User: The target is the thiol:disulfide interchange protein DsbA/DsbL from an unclassified Salinisphaera.

Target sequence: MARFPRRPARSGHLATVLATALVVLGLPLTGHAEPAGFQPGVHFRALDPPVATRSGDHIEVLDFFAYSCRHCYIFEPILAQWALRLPDDVVLRRVPLTTGPGGDLHVRLFYTAEALGVIDRLHTNIFEAVLRQGRPLQTRADIRAFLVEHGVDGDDFDRVFDSPAIDKRINAAFLISQGYGVRTTPTMGVDGHYFADPVPARTYQRFLQVIDFLVQRRRDAGS

Starting 65-residue minibinder: DEDFTPEELFEMLKEFIEYFKENVDDDEALEYFEEQKEEVDKDDPEAIENIIAEVVAFLEFFSNR

Predicted structure:
Amino acid sequence: MARFPRRPARSGHLATVLATALVVLGLPLTGHAEPAGFQPGVHFRALDPPVATRSGDHIEVLDFFAYSCRHCYIFEPILAQWALRLPDDVVLRRVPLTTGPGGDLHVRLFYTAEALGVIDRLHTNIFEAVLRQGRPLQTRADIRAFLVEHGVDGDDFDRVFDSPAIDKRINAAFLISQGYGVRTTPTMGVDGHYFADPVPARTYQRFLQVIDFLVQRRRDAGS
Amino acid sequence: DEDFTPEELFEMLKEFIEYFKENVDDDEALEYFEEQKEEVDKDDPEAIENIIAEVVAFLEFFSNR
């Protein structure tokens, strides 16, 4: 468990200690929920034909998102916590979509930050800029300024952002999203065989239980 | 045998959301959690626990930034 923020709350430390103690006393945050009756056509859909994966022997889980997507922003911390517990045979990859205002430049921002090795650090900062800080990041100049503010060398940005290598990644992301038939965000794809969105599960925690169920189904199919 | 009742879980959910409100400057996330609290079936402990887990994940994520 990561520590709570350092700043003292205006309410007393007792509420903070009680909240932390309740977590430590084992609320079933990671419990083995009984396998609910997750139903095809309700909680998930099968792909026919399947989409090829790019993760070798690993079970590939895709997170389809957009930086303008409020639900994706809320989902990200919950997904990140889930990802810390992934088995060795599962890989999570993020796939940005061009949907929403400035989406094509947001996709290019994502792959530029990935190519420069800073996406894991900045992914949430990009969400916050777009959704909370009034920085839509819809021009090259704004994206450059944002990345430079966060420690990216401006010359490295200039070399990478406009490069054909980024065009190729953008095209691959589009083709993958089309193959899964993604229409909403967040949506998760599983091993080229399934996709699901969080609405039928009602919470993101239960949505990730649907994903766990689908991962196990793929694992069983490979044995 | 020491499981929390749905009423106790809902009170804890309110406490976690109040802590969030006082310590995290994120109106988008707060609005989402308030809506989840308003919509949850108060007699369904699993549903309440899932929202608590989401708030905790968000709090944990924020403290690592």

How does this design sit on the target?

Reply: The structures and outcomes here are all predictions, with no measurements behind them. Binder helix 3 supplies much of the interface: its Glu54 hydrogen-bonds to the backbone of target Tyr204 and Gln205, while its Ala57, Phe58 and Phe61 cover the target helix spanning Tyr73 to Gln81. Binder Asp26, Glu28 and Arg65 form salt bridges with target Arg132, Arg70 and Glu128, respectively.

User: Take that as the incumbent, the best design so far. Which binds more tightly, it or the p.Glu31Asp variant?

Reply: Neither; they are predicted to be about equivalent, so the incumbent stays. Neither acid at this helix 2 position makes lasting contact with the target.

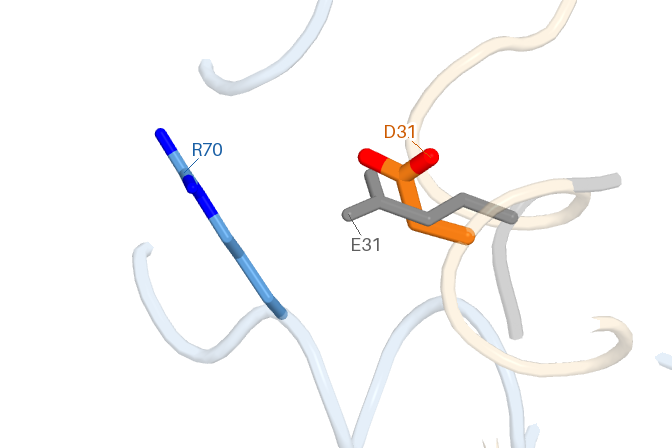
The p.Glu31Asp edit near target Arg70, with the old side chain gray, the new one orange and the target blue. The close-ups each come from a single predicted structure, whose polar contacts are dashed; only those that persist from model to model count as bonds in the text.

User: Any binding benefit from p.Arg65Glu?

Reply: None; it's a predicted liability. The binder's terminal arginine rests against target Thr124 and pairs with Glu128, whereas the variant has no reliable placement. An acid facing that target glutamate probably turns attraction into repulsion.

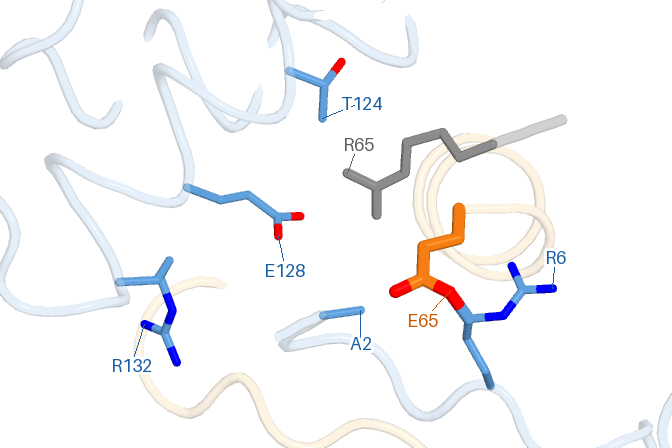
The p.Arg65Glu edit with target Thr124, Glu128 and Arg132.

User: How would p.Phe62Met change engagement with the target?

Reply: It strengthens predicted engagement, and this design becomes the incumbent. Neither side chain at this helix 3 position touches the target consistently. The binder shifts, losing contacts from its Glu28, Phe58 and Glu60 to target Arg70, Tyr73 and Gln81, respectively, so the contacts don't explain the gain.

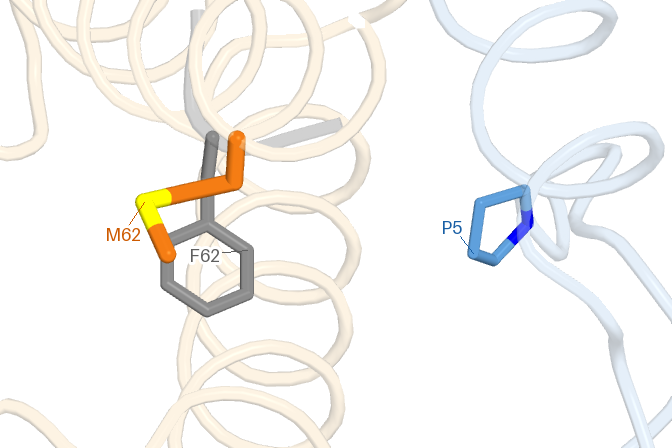
The p.Phe62Met edit near target Pro5.

User: What does p.Glu54His/p.Arg65Tyr do to the bound state?

Reply: The modelled bound state is greatly destabilised, and no convincing arrangement emerges. The binder gives up both the carboxylate that bonds to the backbone of target Tyr204 and Gln205 and its salt bridge to target Glu128. Either loss could be responsible.

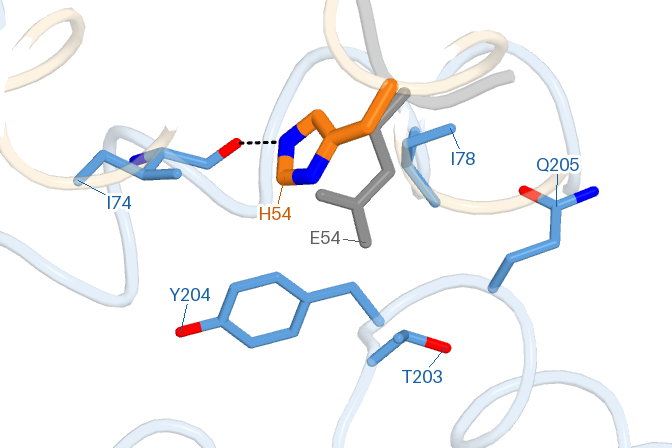
The p.Glu54His edit with target Ile78, Tyr204 and Gln205.

User: Any binding penalty from p.Phe4Gln?

Reply: None predicted, and no bonus either. In the binder's opening loop, Phe4 lies against target Val23 and Val24, while glutamine only grazes the latter. That hydrophobic contact seems to contribute little, and the incumbent stays.

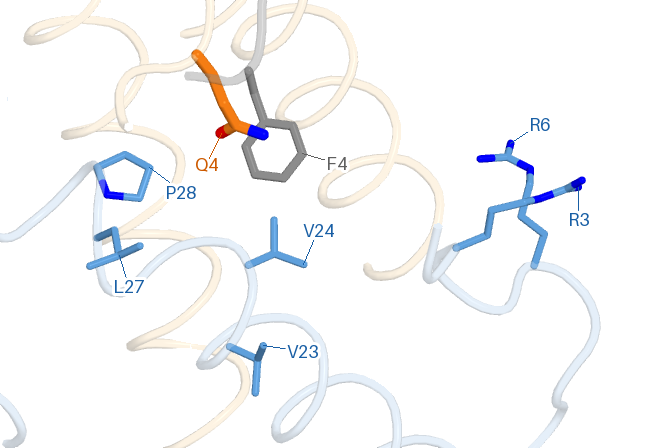
The p.Phe4Gln edit with target Val23, Val24 and Leu27.

User: Compare p.Asp3Gly/p.Phe61Lys with the incumbent: which binds more tightly?

Reply: The incumbent, by a wide predicted margin; the variant cannot be placed with confidence. Binder Asp3, in the loop, has no regular partner, but Phe61 on helix 3 covers target Pro77, Ala80, Gln81 and Thr124. Replacing that ring with a charged chain is the likelier cause, though the glycine may contribute.

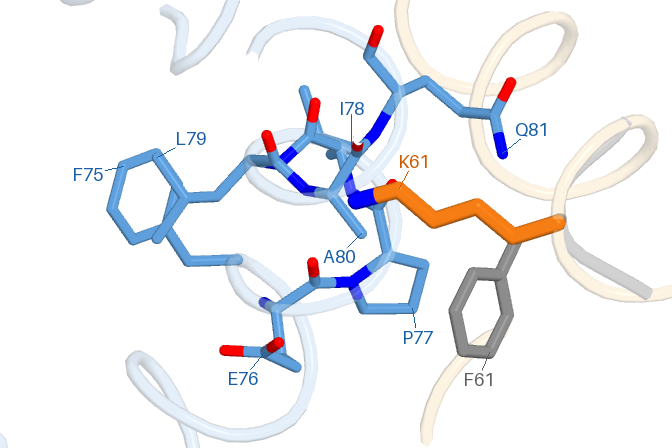
The p.Phe61Lys edit, overlaid on the earlier pose, with target Pro77, Ala80 and Gln81.

User: Any benefit from p.Val24Ile/p.Ala53Lys?

Reply: None; the pair is a computed liability. Binder loop position 24 has no steady contact either way. On helix 3, Ala53 touches target Leu25 and Gln205, while lysine meets Leu27 and Gln205. The binder shifts, regaining contacts with target Tyr73 and Gln81 but losing one with Ala80. Lysine may be too long here, though its effect isn't isolated.

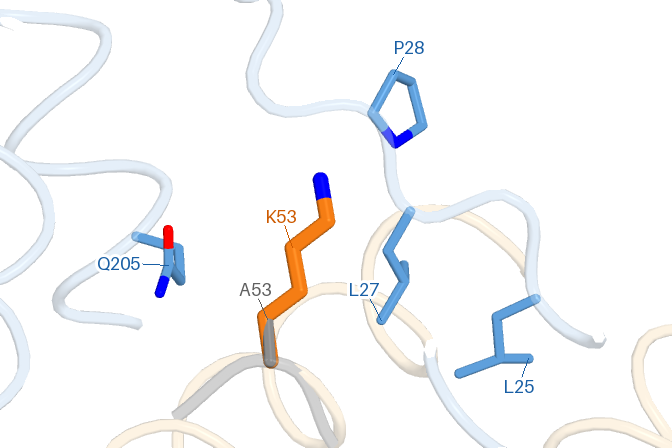
The p.Ala53Lys edit with target Leu25, Leu27 and Gln205.

User: How would p.Glu11Trp change engagement?

Reply: It sharply weakens predicted engagement, leaving no dependable pose. Glu11 on binder helix 1 has no persistent target contact, so the contacts offer no explanation. Losing a charge or adding a bulky ring might disturb the binder itself.

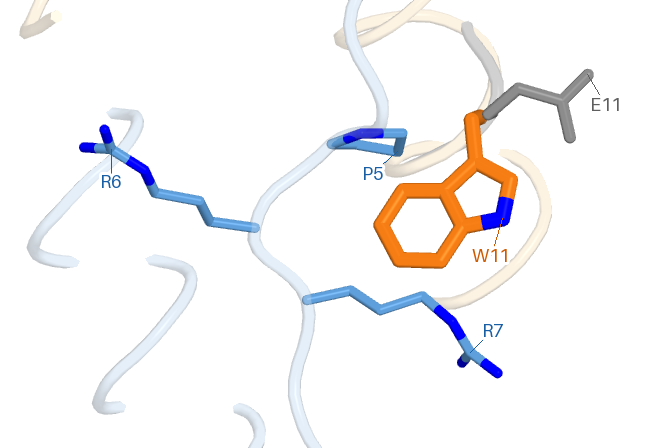
The p.Glu11Trp edit, overlaid on the earlier pose, with target Pro5, Arg6 and Arg7.

User: How would you characterise the impact of p.Phe4Trp/p.Glu54Trp on the bound state?

Reply: It is strongly destabilised in the prediction, with no clear docking arrangement. Binder Phe4, against target Val23 and Val24, can give way to glutamine, so suspicion falls mainly on position 54. Tryptophan cannot accept backbone hydrogen bonds as a carboxylate does. Still, neither edit is seen alone.

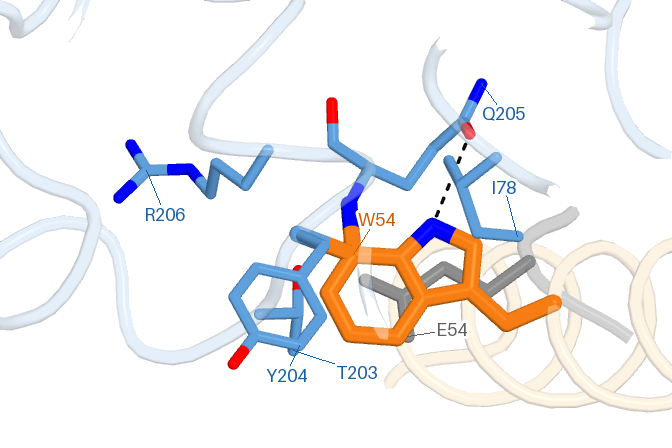
The p.Glu54Trp edit with target Ile78, Tyr204 and Gln205.

User: Any binding penalty from p.Ala47Glu?

Reply: None; it's a large predicted bonus, and this design becomes the incumbent. Ala47 on binder helix 3 has no stable partner, whereas glutamate reaches target Arg202 and forms a salt bridge, plausibly anchoring that loop. Binder Glu39 also gains a backbone hydrogen bond to the same arginine. Contacts with target Arg70 and Tyr73 return, while one with Ala80 goes.

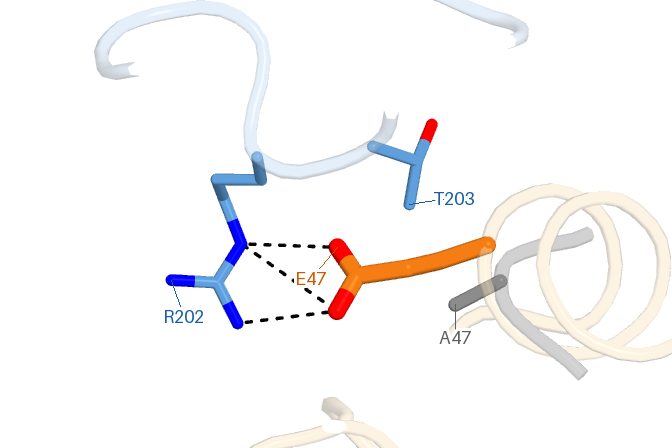
The p.Ala47Glu edit with target Arg202 and Thr203.

User: Which binds more tightly, p.Val40Gln/p.Asn50Phe or the incumbent?

Reply: The incumbent is predicted to, by far; the variant's placement is uncertain. Binder loop residue Val40 only brushes target Arg202, while Asn50 on helix 3 fits against target Thr203 and Gln205. A phenyl ring may crowd that polar spot, but the edits can't be separated.

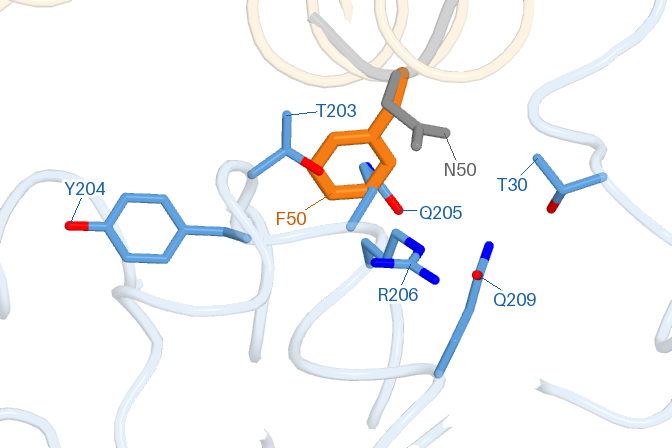
The p.Asn50Phe edit, overlaid on the earlier pose, with target Thr203 and Gln205.

User: Any binding benefit from p.Asp26Asn/p.Glu54Asp?

Reply: Yes, a predicted benefit, and both edits carry forward. In the binder loop, Asn26 keeps the hydrogen bond to target Tyr73, while neighbouring Asp25 takes over the salt bridge to target Arg132. Binder Asp54 keeps the backbone bonds to target Tyr204 and Gln205 and adds packing against the latter. Binder Glu60 gains contact with target Leu18 and Gln81, as Phe58 leaves target Tyr73. The shorter acid may fit more snugly, though neither edit can take sole credit.

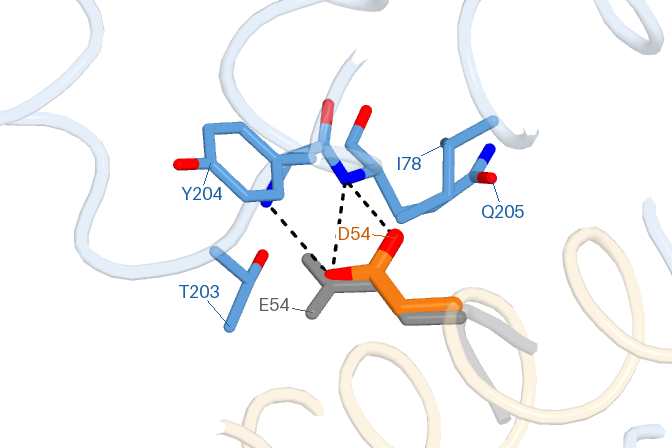
The p.Glu54Asp edit with target Ile78, Tyr204 and Gln205.

User: How would p.Phe4Tyr change engagement?

Reply: It leaves predicted engagement about unchanged and isn't kept. The ring trades target Val24 for Val23, and binder Ser63 loses touch with target Leu14.

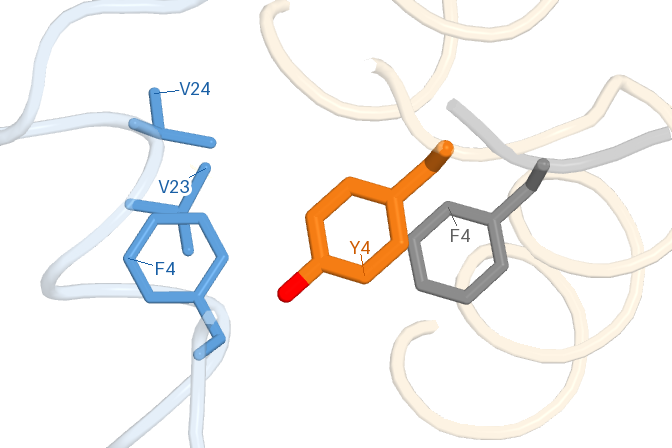
The binder's p.Phe4Tyr edit with target Phe4, Val23 and Val24.

User: What is the impact of p.Glu28Leu on the bound state?

Reply: The modelled bound state is stabilised, giving a new incumbent. Glu28 on binder helix 2 pairs with target Arg70 and lies against Tyr73 and Arg132. Leucine forfeits the salt bridge, keeps the other contacts and adds target Leu131. This patch appears to reward nonpolar packing more than a charge pair.

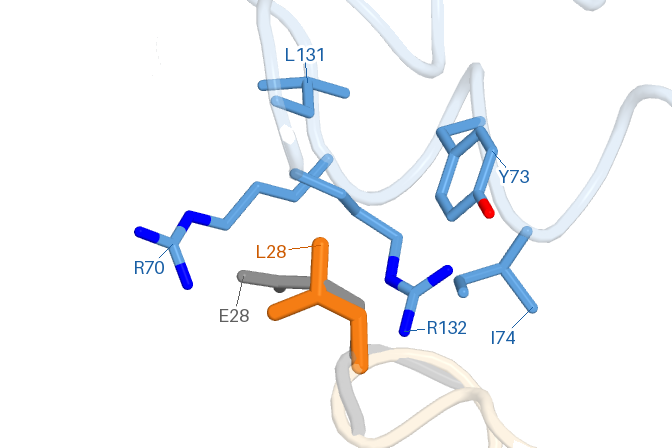
The p.Glu28Leu edit with target Arg70, Tyr73, Leu131 and Arg132.

User: Any penalty from p.Phe4Tyr on this incumbent?

Reply: None predicted, and no bonus, so phenylalanine stays. Tyrosine keeps the contact with target Val24 and adds target Arg3, apparently to little effect.

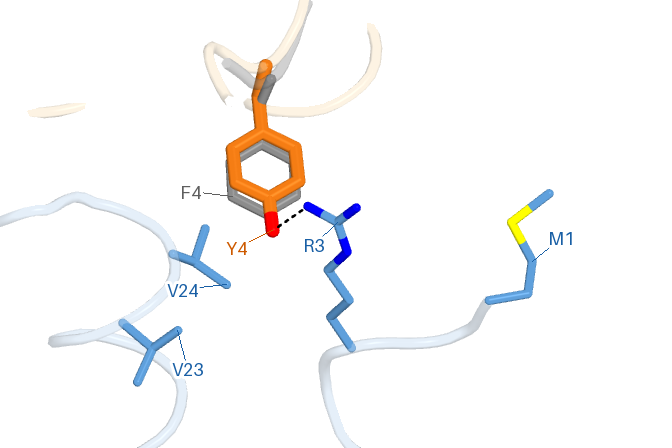
The p.Phe4Tyr edit with target Arg3, Val23 and Val24.

User: Compare p.Phe61Tyr with the incumbent: which binds more tightly?

Reply: Neither; they look equivalent in the prediction, and the incumbent stays. The ring still covers target Pro77, Ala80 and Gln81, with a hydrogen bond replacing the packing against Thr124. Binder Phe16 and Tyr19 pick up target Thr20 and His13, respectively. Keeping the aromatic ring is probably what counts.

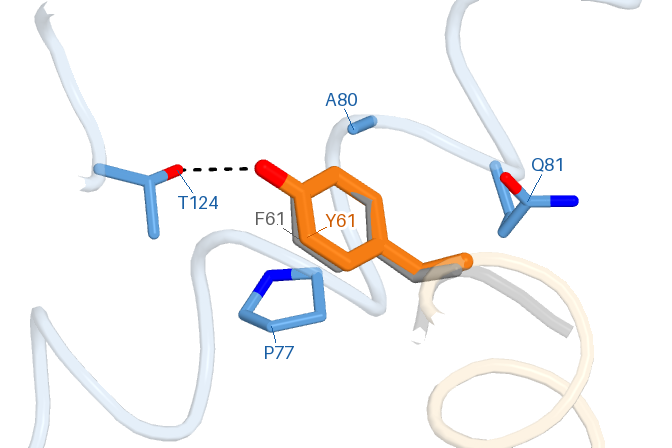
The p.Phe61Tyr edit with target Pro77, Ala80, Gln81 and Thr124.

User: Any binding benefit from p.Asp1Leu?

Reply: No benefit and no harm are predicted, so it isn't kept. The binder's first residue has no lasting contact in either form. Elsewhere, binder Ser63 meets target Phe4, and binder Glu60 loses its packing against target Gln81.

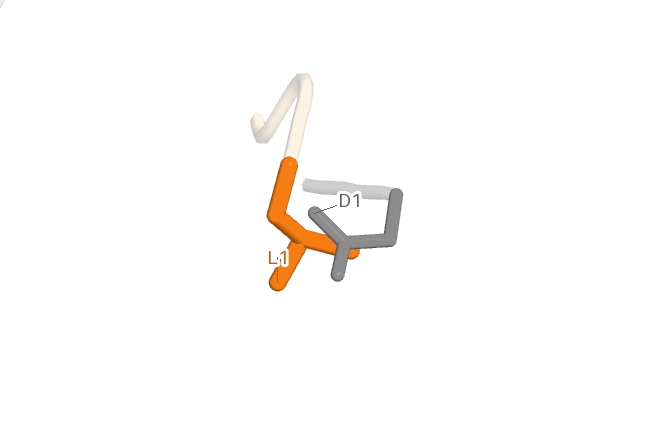
The p.Asp1Leu edit, with no target residue close enough to draw.

User: Which design is best overall?

Reply: The one carrying p.Asp26Asn/p.Glu28Leu/p.Ala47Glu/p.Glu54Asp/p.Phe62Met. It is predicted to bind far better than the start, with a confidently modelled interface.

Its sequence: DEDFTPEELFEMLKEFIEYFKENVDNDLALEYFEEQKEEVDKDDPEEIENIIADVVAFLEFMSNR

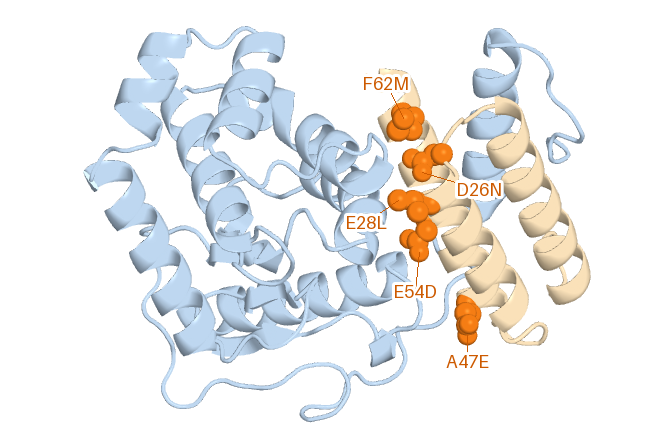
The whole final complex, with the target pale blue, the binder pale orange and side chains that differ from the start as orange spheres.

User: What does this target want from a binder?

Reply: The predictions favor an interface built on binder helix 3, with an acid at 47 for target Arg202, a carboxylate at 54 for the backbone of target Tyr204 and Gln205, and phenylalanine or tyrosine at 61 over target Pro77. Methionine at 62 helps for reasons the contacts don't reveal. Outside that helix, they favor leucine at binder position 28 against target Tyr73, Leu131 and Arg132. Binder Asn26, hydrogen-bonded to target Tyr73, is supported only in combination with Asp54. Binder positions 1 and 31 tolerate the edits tried, and position 4 accepts glutamine or tyrosine.

The predictions argue against glutamate at binder position 65 and tryptophan at 11. Less certainly, since the evidence comes from paired edits, they also argue against rings at 50 or 54 and lysine at 53 or 61.